# Substitutions in a minibinder against a Shewanella AraC-type protein

An isoleucine on a strand of the target, an AraC-type DNA-binding domain-containing protein from Shewanella, was the focus of several contacts from the starting design, a 74-residue minibinder. Nothing here was measured: all structures were computed, and all binding outcomes were inferred from them.

Target sequence: MLFSHTLQIVGAQEKAPFHCHNSAQLVYVHIGCQVIYTRTNSILALAGQLIWLPPNVEHKAEGLKHSTLSLMYSTDADMMNLGDSICSLELTPLIIQIMSMKKNGLLPHDSQAQLHYDWVLKDQIARTSPSASMMASKGELDRRLLPVINALTKVPNIKIQLDEYAETCGASTRTLNRLFKQHFQCSFRDVRSRVVMEKAKQLQRDGQKATQIAFELGYASLSAYSAAFHAYRRTTDETLA

Starting binder sequence: MEDIFSEEFFKDFDEESLEEYLEKLAKELPEQYNEQAEEILRQKFRVLKELGVEPEEAKESFLNFAKWYLQYGQ

Computed backbone of the complex, before any changes:
Amino acid sequence: MLFSHTLQIVGAQEKAPFHCHNSAQLVYVHIGCQVIYTRTNSILALAGQLIWLPPNVEHKAEGLKHSTLSLMYSTDADMMNLGDSICSLELTPLIIQIMSMKKNGLLPHDSQAQLHYDWVLKDQIARTSPSASMMASKGELDRRLLPVINALTKVPNIKIQLDEYAETCGASTRTLNRLFKQHFQCSFRDVRSRVVMEKAKQLQRDGQKATQIAFELGYASLSAYSAAFHAYRRTTDETLA
Amino acid sequence: MEDIFSEEFFKDFDEESLEEYLEKLAKELPEQYNEQAEEILRQKFRVLKELGVEPEEAKESFLNFAKWYLQYGQ
Repeated sequence: MLFSHTLQIVGAQEKAPFHCHNSAQLVYVHIGCQVIYTRTNSILALAGQLIWLPPNVEHKAEGLKHSTLSLMYSTDADMMNLGDSICSLELTPLIIQIMSMKKNGLLPHDSQAQLHYDWVLKDQIARTSPSASMMASKGELDRRLLPVINALTKVPNIKIQLDEYAETCGASTRTLNRLFKQHFQCSFRDVRSRVVMEKAKQLQRDGQKATQIAFELGYASLSAYSAAFHAYRRTTDETLA
Repeated sequence: MEDIFSEEFFKDFDEESLEEYLEKLAKELPEQYNEQAEEILRQKFRVLKELGVEPEEAKESFLNFAKWYLQYGQ
């Protein structure tokens, strides 16, 4: 086996303590949303994302909502080296299907057959690159941002406004915008767009029609949705070439 | 009894089976299983019950968490 694999189900606000290990780790979010903290930054891991954790990097995780995760570990020095920094990875359709098979127990029980799937997975990951859609925060994420991030990730919608959450977050709209820029180096609107567009990618892979996706995500028209989605895909998909 | 984290040692996902499992865990891993570990594992069980996850998925996730916690979380 090139990877050990375990399935984890976590509740909202469930936390794990800081730890490290000599194995490289991959985290795939099937459902839900997590914050992964290192000593120097944090990463918002959305459903449908694959996260690379280099060996010997201290990290901890906090679930923002009910989540289902695949945790994979490699100790083989010849496996892969995707860099010294935590990052999100671009996915191929084949990576997604292998992850689904691992989650649903659909892989062959025979160890040699499982090794073949692990080699395919390794090859597919090696042909991708760090995703431009990664939302990394410098330092520990300010907890006042969590209520609006939770709301946005629970029901992604482009119409969500920051001022609707100021009271719940315990901070003014101006303060929340400053915190988004401080932590993510972008505005709330940019974070919202990225969360909405990542959901759009998932819905498209699930076979939903563009008109249904546009309506579900709160776009005023199919053309508005299509323009935003194509711009987003062009930016993120160009890293695969 | 090499793999105390296999599903054969946790028959059903209910409180009676949990108590039996924790007793086995205390016997098999006395150096890693302490009062704090017991509290953390009981809390994880409660979280999984409250989420309403299918019992077999909940059991798998609980055993995976127990293995992780005793190896890394202390």

That isoleucine, Ile9, lay against binder Leu48, Val53 and Ser61, while binder Lys44 and Ser61 hydrogen-bonded to its backbone. The binder's second helix also reached target Glu14, and its third ran from the strand to target His19 and His21. Each candidate was built from the baseline, the best design up to that point, and compared with it.

## Candidate 1

With Glu60 to Asp and Asn64 to Gly, both in the third helix, the interaction was predicted to keep roughly the baseline's strength. Glu60 had only grazed target Leu7, whereas Asn64 had touched target Thr6 and hydrogen-bonded to Leu7 and Gln8. The tie suggested that the Asn64 side chain was not indispensable, although the variant could not be placed reliably. The starting design remained the baseline.

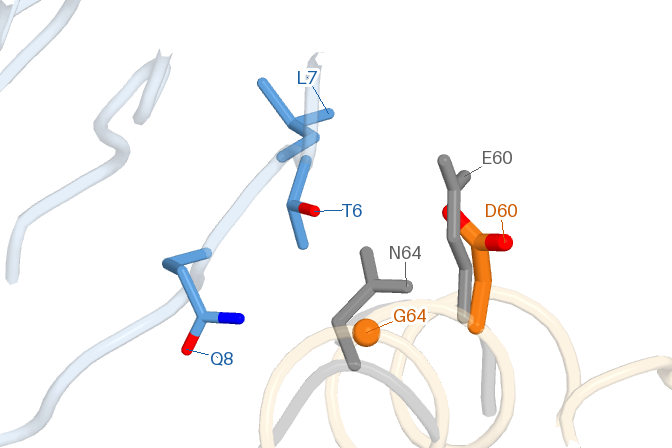
Asn64 to Gly and Glu60 to Asp near target Thr6, Leu7 and Gln8, with old side chains gray, new ones orange and target residues blue. Here and below, any dashes link polar atoms that lie close in one sampled model; some don't hold up in repeat predictions, and the text doesn't count them.

## Candidate 2

When Glu60 to Gln and Phe65 to Gln were made, predicted binding was poorer. Both third-helix residues had been marginal to the interface, brushing target Leu7 and Gln8 respectively, so their contacts did not explain the decline. No dependable complex emerged, and the pair was dropped.

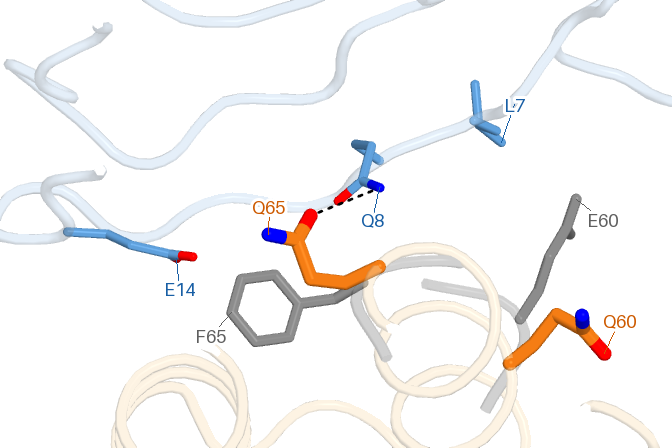
Phe65 to Gln and Glu60 to Gln beside target Leu7, Gln8 and Glu14.

## Candidate 3

The variant with Glu60 to Tyr and Asn64 to Ser was expected to bind less tightly than the baseline and was not kept. Its placement was uncertain. Serine might have been too short to reach the target's Leu7 backbone, but glycine had been tolerated there, so the bulky tyrosine was also a possible cause.

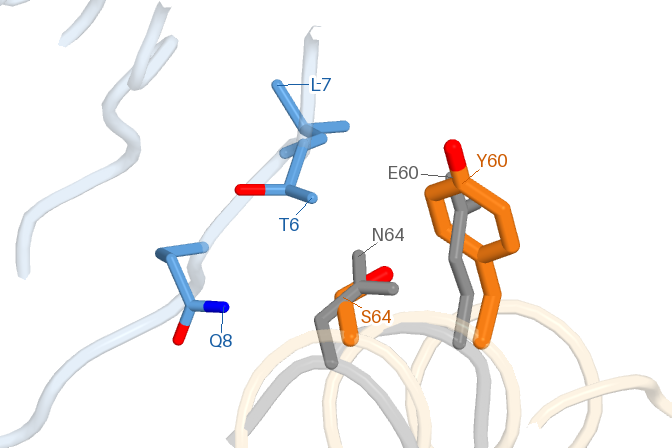
Asn64 to Ser and Glu60 to Tyr with target Thr6, Leu7 and Gln8.

## Candidate 4

Glu60 to Arg with Gly73 to Val increased the predicted affinity. At the end of the third helix, Gly73 had scarcely reached target Pro17, whereas valine supplied a nonpolar surface against target His19. Binder Trp68 also gained packing against target Tyr73. Arg60 made no lasting contact, so the added packing was the more visible explanation, though neither substitution was tested alone. Both entered the baseline.

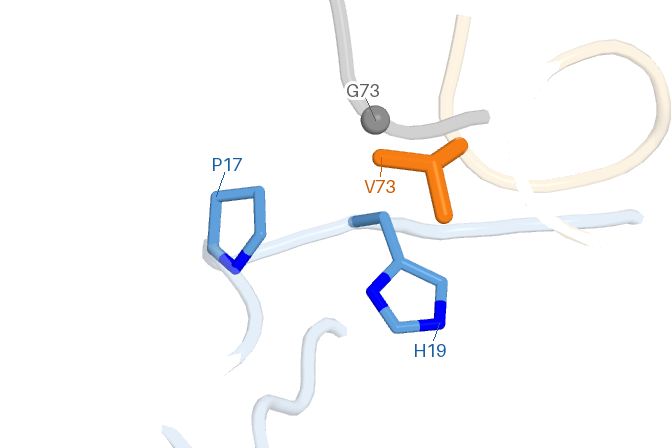
Gly73 to Val next to target Pro17 and His19.

## Candidate 5

The variant carrying Asn64 to Asp and Trp68 to Ile performed worse than the baseline in prediction and was discarded. In the third helix, Trp68 had rested against target Ala16, His19, Leu71 and Tyr73 and hydrogen-bonded to the last. Isoleucine has neither the broad ring nor its hydrogen-bond donor. With no trustworthy pose, its effect could not be separated from that of adding a charge beside the target strand.

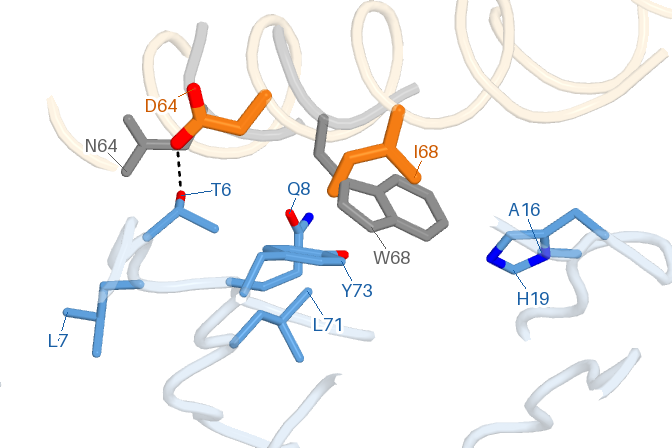
Trp68 to Ile and Asn64 to Asp among target Thr6, Leu7, Gln8, Ala16, His19, Leu71 and Tyr73.

## Candidate 6

With Leu48 to Tyr and Leu51 to Asp in the second helix, the modelled interaction lost strength. Leu48 had covered target Ile9, and Leu51 had lain against target Gly11 and His66. A larger ring and a carboxylate may have disturbed this close packing, although the new contacts were unresolved. Both leucines stayed.

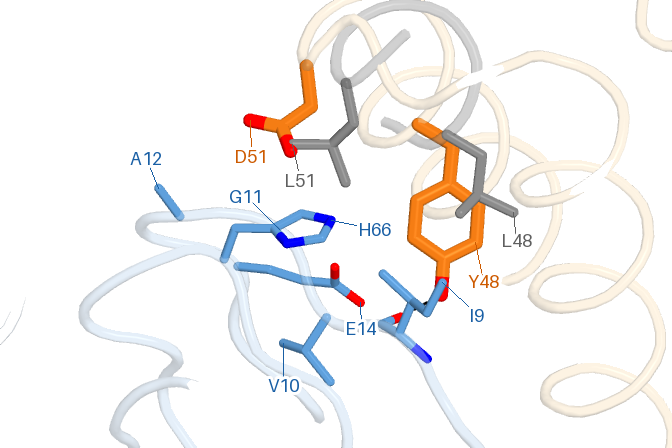
Leu51 to Asp and Leu48 to Tyr near target Ile9, Gly11, Glu14 and His66.

## Candidate 7

When Asn64 to Val and Tyr72 to Ser were made, binding was likely to be poorer. Valine cannot form a side-chain hydrogen bond to the target's Leu7 backbone, and serine lacks the ring that Tyr72, late in the third helix, had set against target His21 and Tyr73. Either loss could have mattered. The variant had no reliable pose and was set aside.

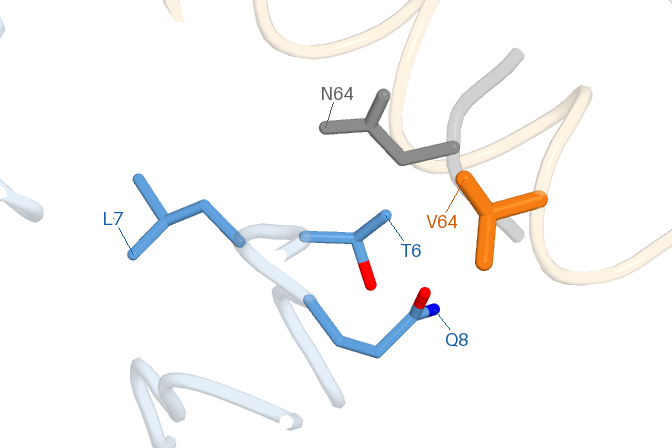
Asn64 to Val beside target Thr6, Leu7 and Gln8.

## Candidate 8

The variant with Leu29 to Phe and Val73 to Asn was expected to bind far less tightly than the baseline. Leu29 sat in a binder loop without persistent target contact, so any effect there was probably indirect. A polar amide may have been a poor replacement for valine against target His19. The binding geometry was unclear, and neither substitution was retained.

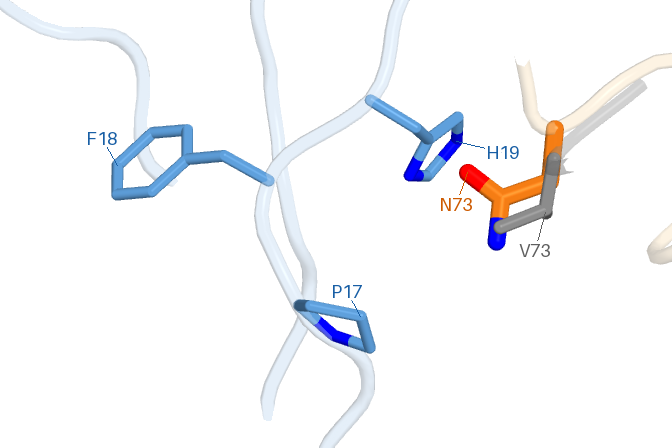
Val73 to Asn with target Pro17, Phe18 and His19.

## Candidate 9

Leu48 to Glu with Asn64 to Ser sharply decreased the predicted affinity, leaving the baseline unchanged. No pose was well supported, but a charge in place of the leucine covering target Ile9 was a plausible penalty. Serine at position 64, facing the target strand, had also appeared in an earlier weaker candidate and may have contributed.

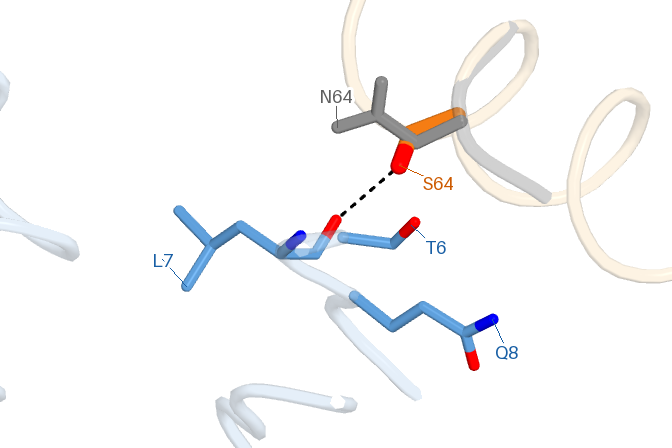
Asn64 to Ser near target Thr6, Leu7 and Gln8.

## Candidate 10

The variant carrying Lys44 to His and Tyr72 to His performed worse in prediction and was not adopted. From the second helix, Lys44 had bonded to the target's Ile9 backbone and formed a salt bridge with Glu14. Histidine, shorter and mostly neutral, was unlikely to do both, and at position 72 it offered target His21 and Tyr73 a smaller ring. The new contacts could not be established.

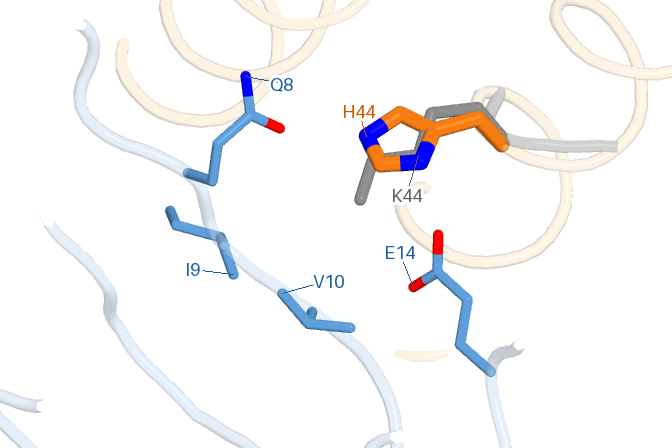
Lys44 to His, laid onto the earlier design's pose, with target Gln8, Ile9, Val10 and Glu14.

## Candidate 11

With Trp68 to Met and Val73 to Asn, the modelled interaction lost much of its strength. Both original residues had met target His19, and flexible methionine could not supply the ring or the hydrogen-bond donor that tryptophan presented to target Tyr73. Replacing both probably weakened this end of the interface. The variant lacked a dependable pose and was dropped.

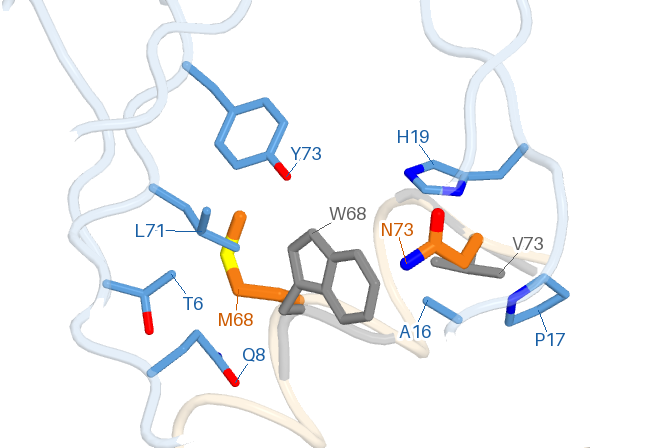
Trp68 to Met and Val73 to Asn, laid onto the earlier design's pose, near target Ala16, Pro17, His19, Leu71 and Tyr73.

## Candidate 12

When Val47 to Ile and Leu51 to Lys were made in the second helix, predicted binding was poorer. Val47 had touched target Glu14, and isoleucine was a modest enlargement. Lysine was the greater chemical change, putting a charge where leucine had met target Gly11 and His66, but the uncertain pose left the cause open. Neither was kept.

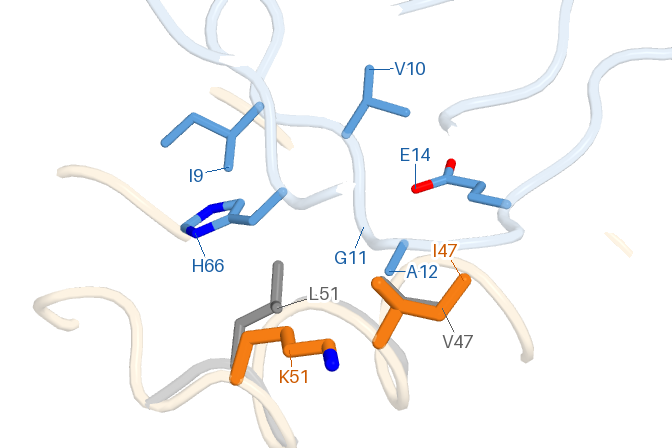
Leu51 to Lys and Val47 to Ile beside target Ile9, Gly11, Glu14 and His66.

## Candidate 13

The variant with Val47 to Lys and Asn64 to Asp was expected to bind more tightly than the baseline. Lys47 kept the contact with target Glu14 and brought a complementary charge, though no salt bridge appeared. Asp64 touched target Thr6 and retained the hydrogen bond to the Leu7 backbone, but not the one to Gln8.

Binder Arg60 now lay against target Leu7 and hydrogen-bonded to the backbone of target Lys102 and Lys103, perhaps steadied by Asp64 one helical turn away. These gains seemed to outweigh the packing lost between binder Lys44 and target Glu14, and between binder Trp68 and target His19. Both substitutions joined the baseline, which pointed to Ile68 as the likelier liability in candidate 5.

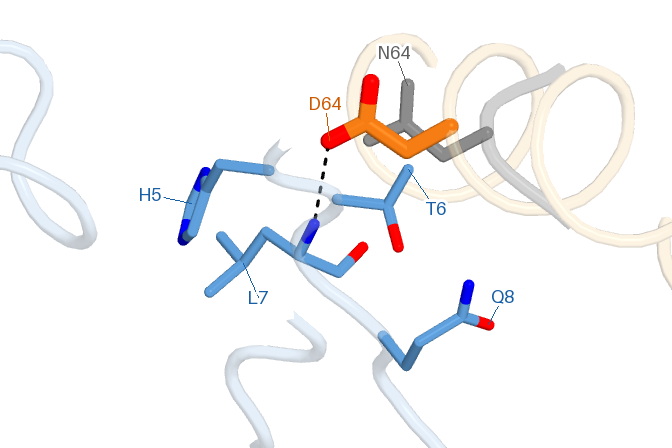
Asn64 to Asp with target His5, Thr6, Leu7 and Gln8.

## Candidate 14

Arg60 to Glu with Ser61 to Asp greatly decreased the predicted affinity. Glutamate cannot donate the hydrogen bonds that arginine had made to the backbone of target Lys102 and Lys103, and aspartate introduced a charge where Ser61 had met target Ile9. Both were plausible causes, although no reliable complex was obtained. The baseline stood.

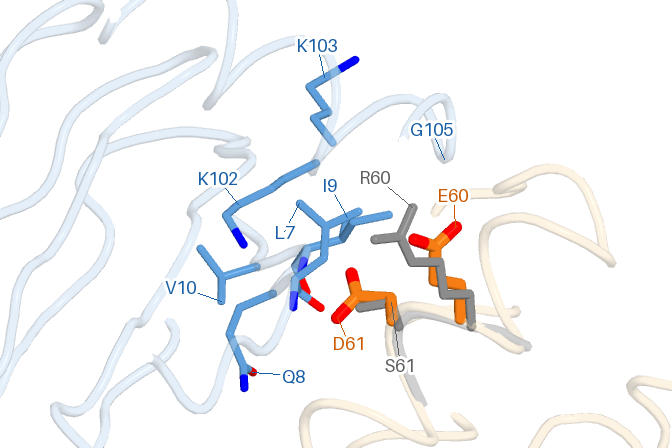
Ser61 to Asp and Arg60 to Glu, laid onto the earlier design's pose, near target Leu7, Ile9, Lys102 and Lys103.

## Candidate 15

The variant carrying Ser61 to Val and Tyr69 to Trp, both in the third helix, performed far better than the baseline in prediction. Val61 gave up serine's hydrogen bond to the target's Ile9 backbone but packed along Leu7, Gln8 and Ile9. Tyr69 had made no steady contact, whereas the larger Trp69 reached target Pro17. Added nonpolar contact at both sites probably explained the gain, and the pair was carried forward.

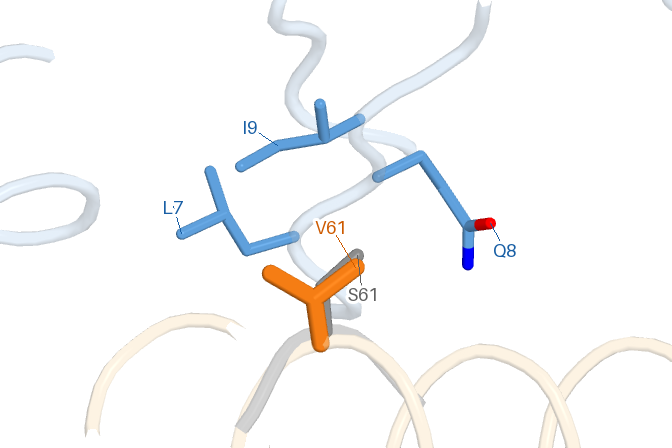
Ser61 to Val against target Leu7, Gln8 and Ile9.

## Candidate 16

With Lys47 to Arg and Val73 to Leu, the modelled interaction lost considerable strength. Lys47 by then only skimmed target Glu14, while Val73 fitted against target Pro17 and His19. Both substitutions conserved chemical character, so size or shape may have mattered, but the unresolved pose could not confirm this. Neither was adopted.

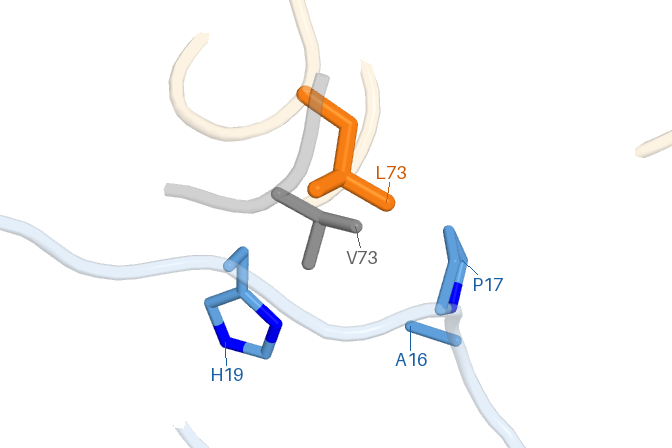
Val73 to Leu near target Ala16, Pro17 and His19.

## Candidate 17

When Lys44 to Thr and Glu57 to Lys were made, binding was likely to be much poorer. Threonine lacks the reach and charge with which Lys44 had linked the target's Ile9 backbone and Glu14. The other substitution reversed the charge of a third-helix residue lying against target Ile9. The variant could not be positioned with confidence and was discarded.

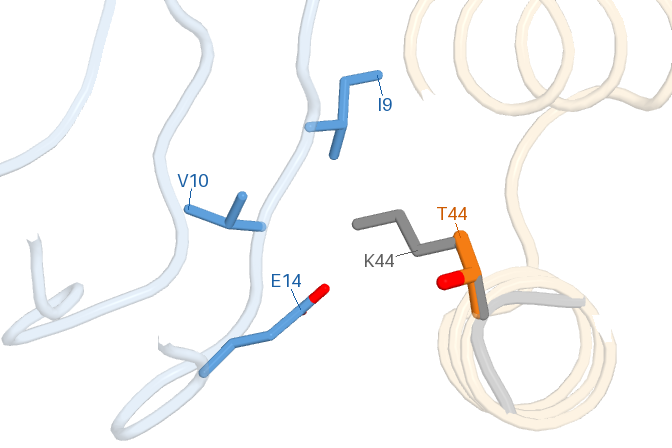
Lys44 to Thr, laid onto the earlier design's pose, with target Ile9, Val10 and Glu14.

## Candidate 18

The variant with Asp64 to Val and Tyr72 to Phe was expected to bind far less tightly than the baseline and was not retained. Phenylalanine preserved the ring that had met target His21 and Tyr73, but lacked the hydroxyl available for the hydrogen bond to target Ser4. Valine removed the polar group facing the target's Leu7 backbone. Without a dependable pose, these losses remained only likely explanations.

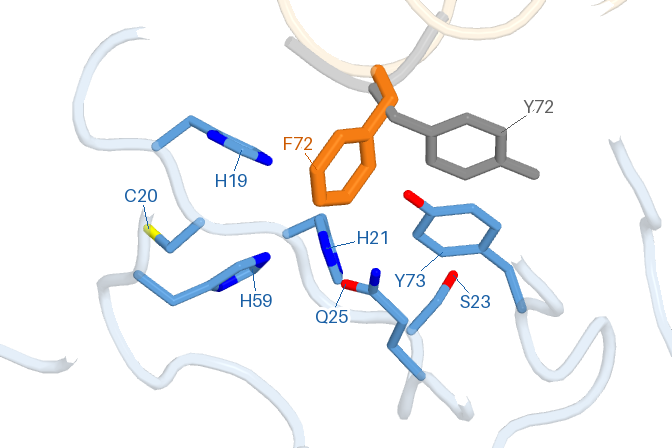
Tyr72 to Phe, laid onto the earlier design's pose, near target His19, His21, Ser23 and Tyr73.

## The final design and the target's preferences

Candidate 15 was the best design overall, with a confidently modelled interface and far stronger predicted binding than the start. It carried the new residues Lys47, Arg60, Val61, Asp64, Trp69 and Val73.

Final binder sequence: MEDIFSEEFFKDFDEESLEEYLEKLAKELPEQYNEQAEEILRQKFRKLKELGVEPEEAKRVFLDFAKWWLQYVQ

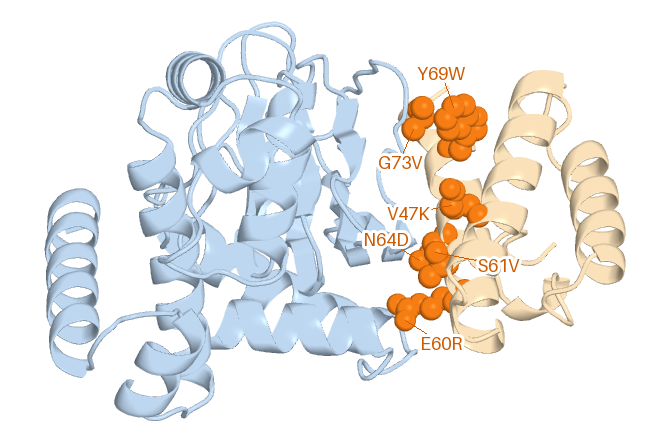
The final complex, with the target pale blue, the binder pale orange and side chains that differ from the start as orange spheres.

Because substitutions came in pairs, the preferences of single positions remained inferences. The predictions favored nonpolar cover around target Ile9 and Gly11 from binder Leu48, Leu51, Val53 and Val61. They also favored polar anchors: binder Lys44 to target Glu14 and the Ile9 backbone, Asp64 to the target's Leu7 backbone, and Arg60 to the backbone of target Lys102 and Lys103. Further along, they favored large aromatics and a compact valine, with binder Trp68 and Tyr72 against target Tyr73, and binder Trp69 and Val73 against target Pro17.

The predictions disfavored candidates that put charges at binder positions 48, 51 or 61, shortened Lys44, placed serine or valine at position 64, reduced the aromatic side chains at 68 or 72, or exchanged Val73 for asparagine or leucine.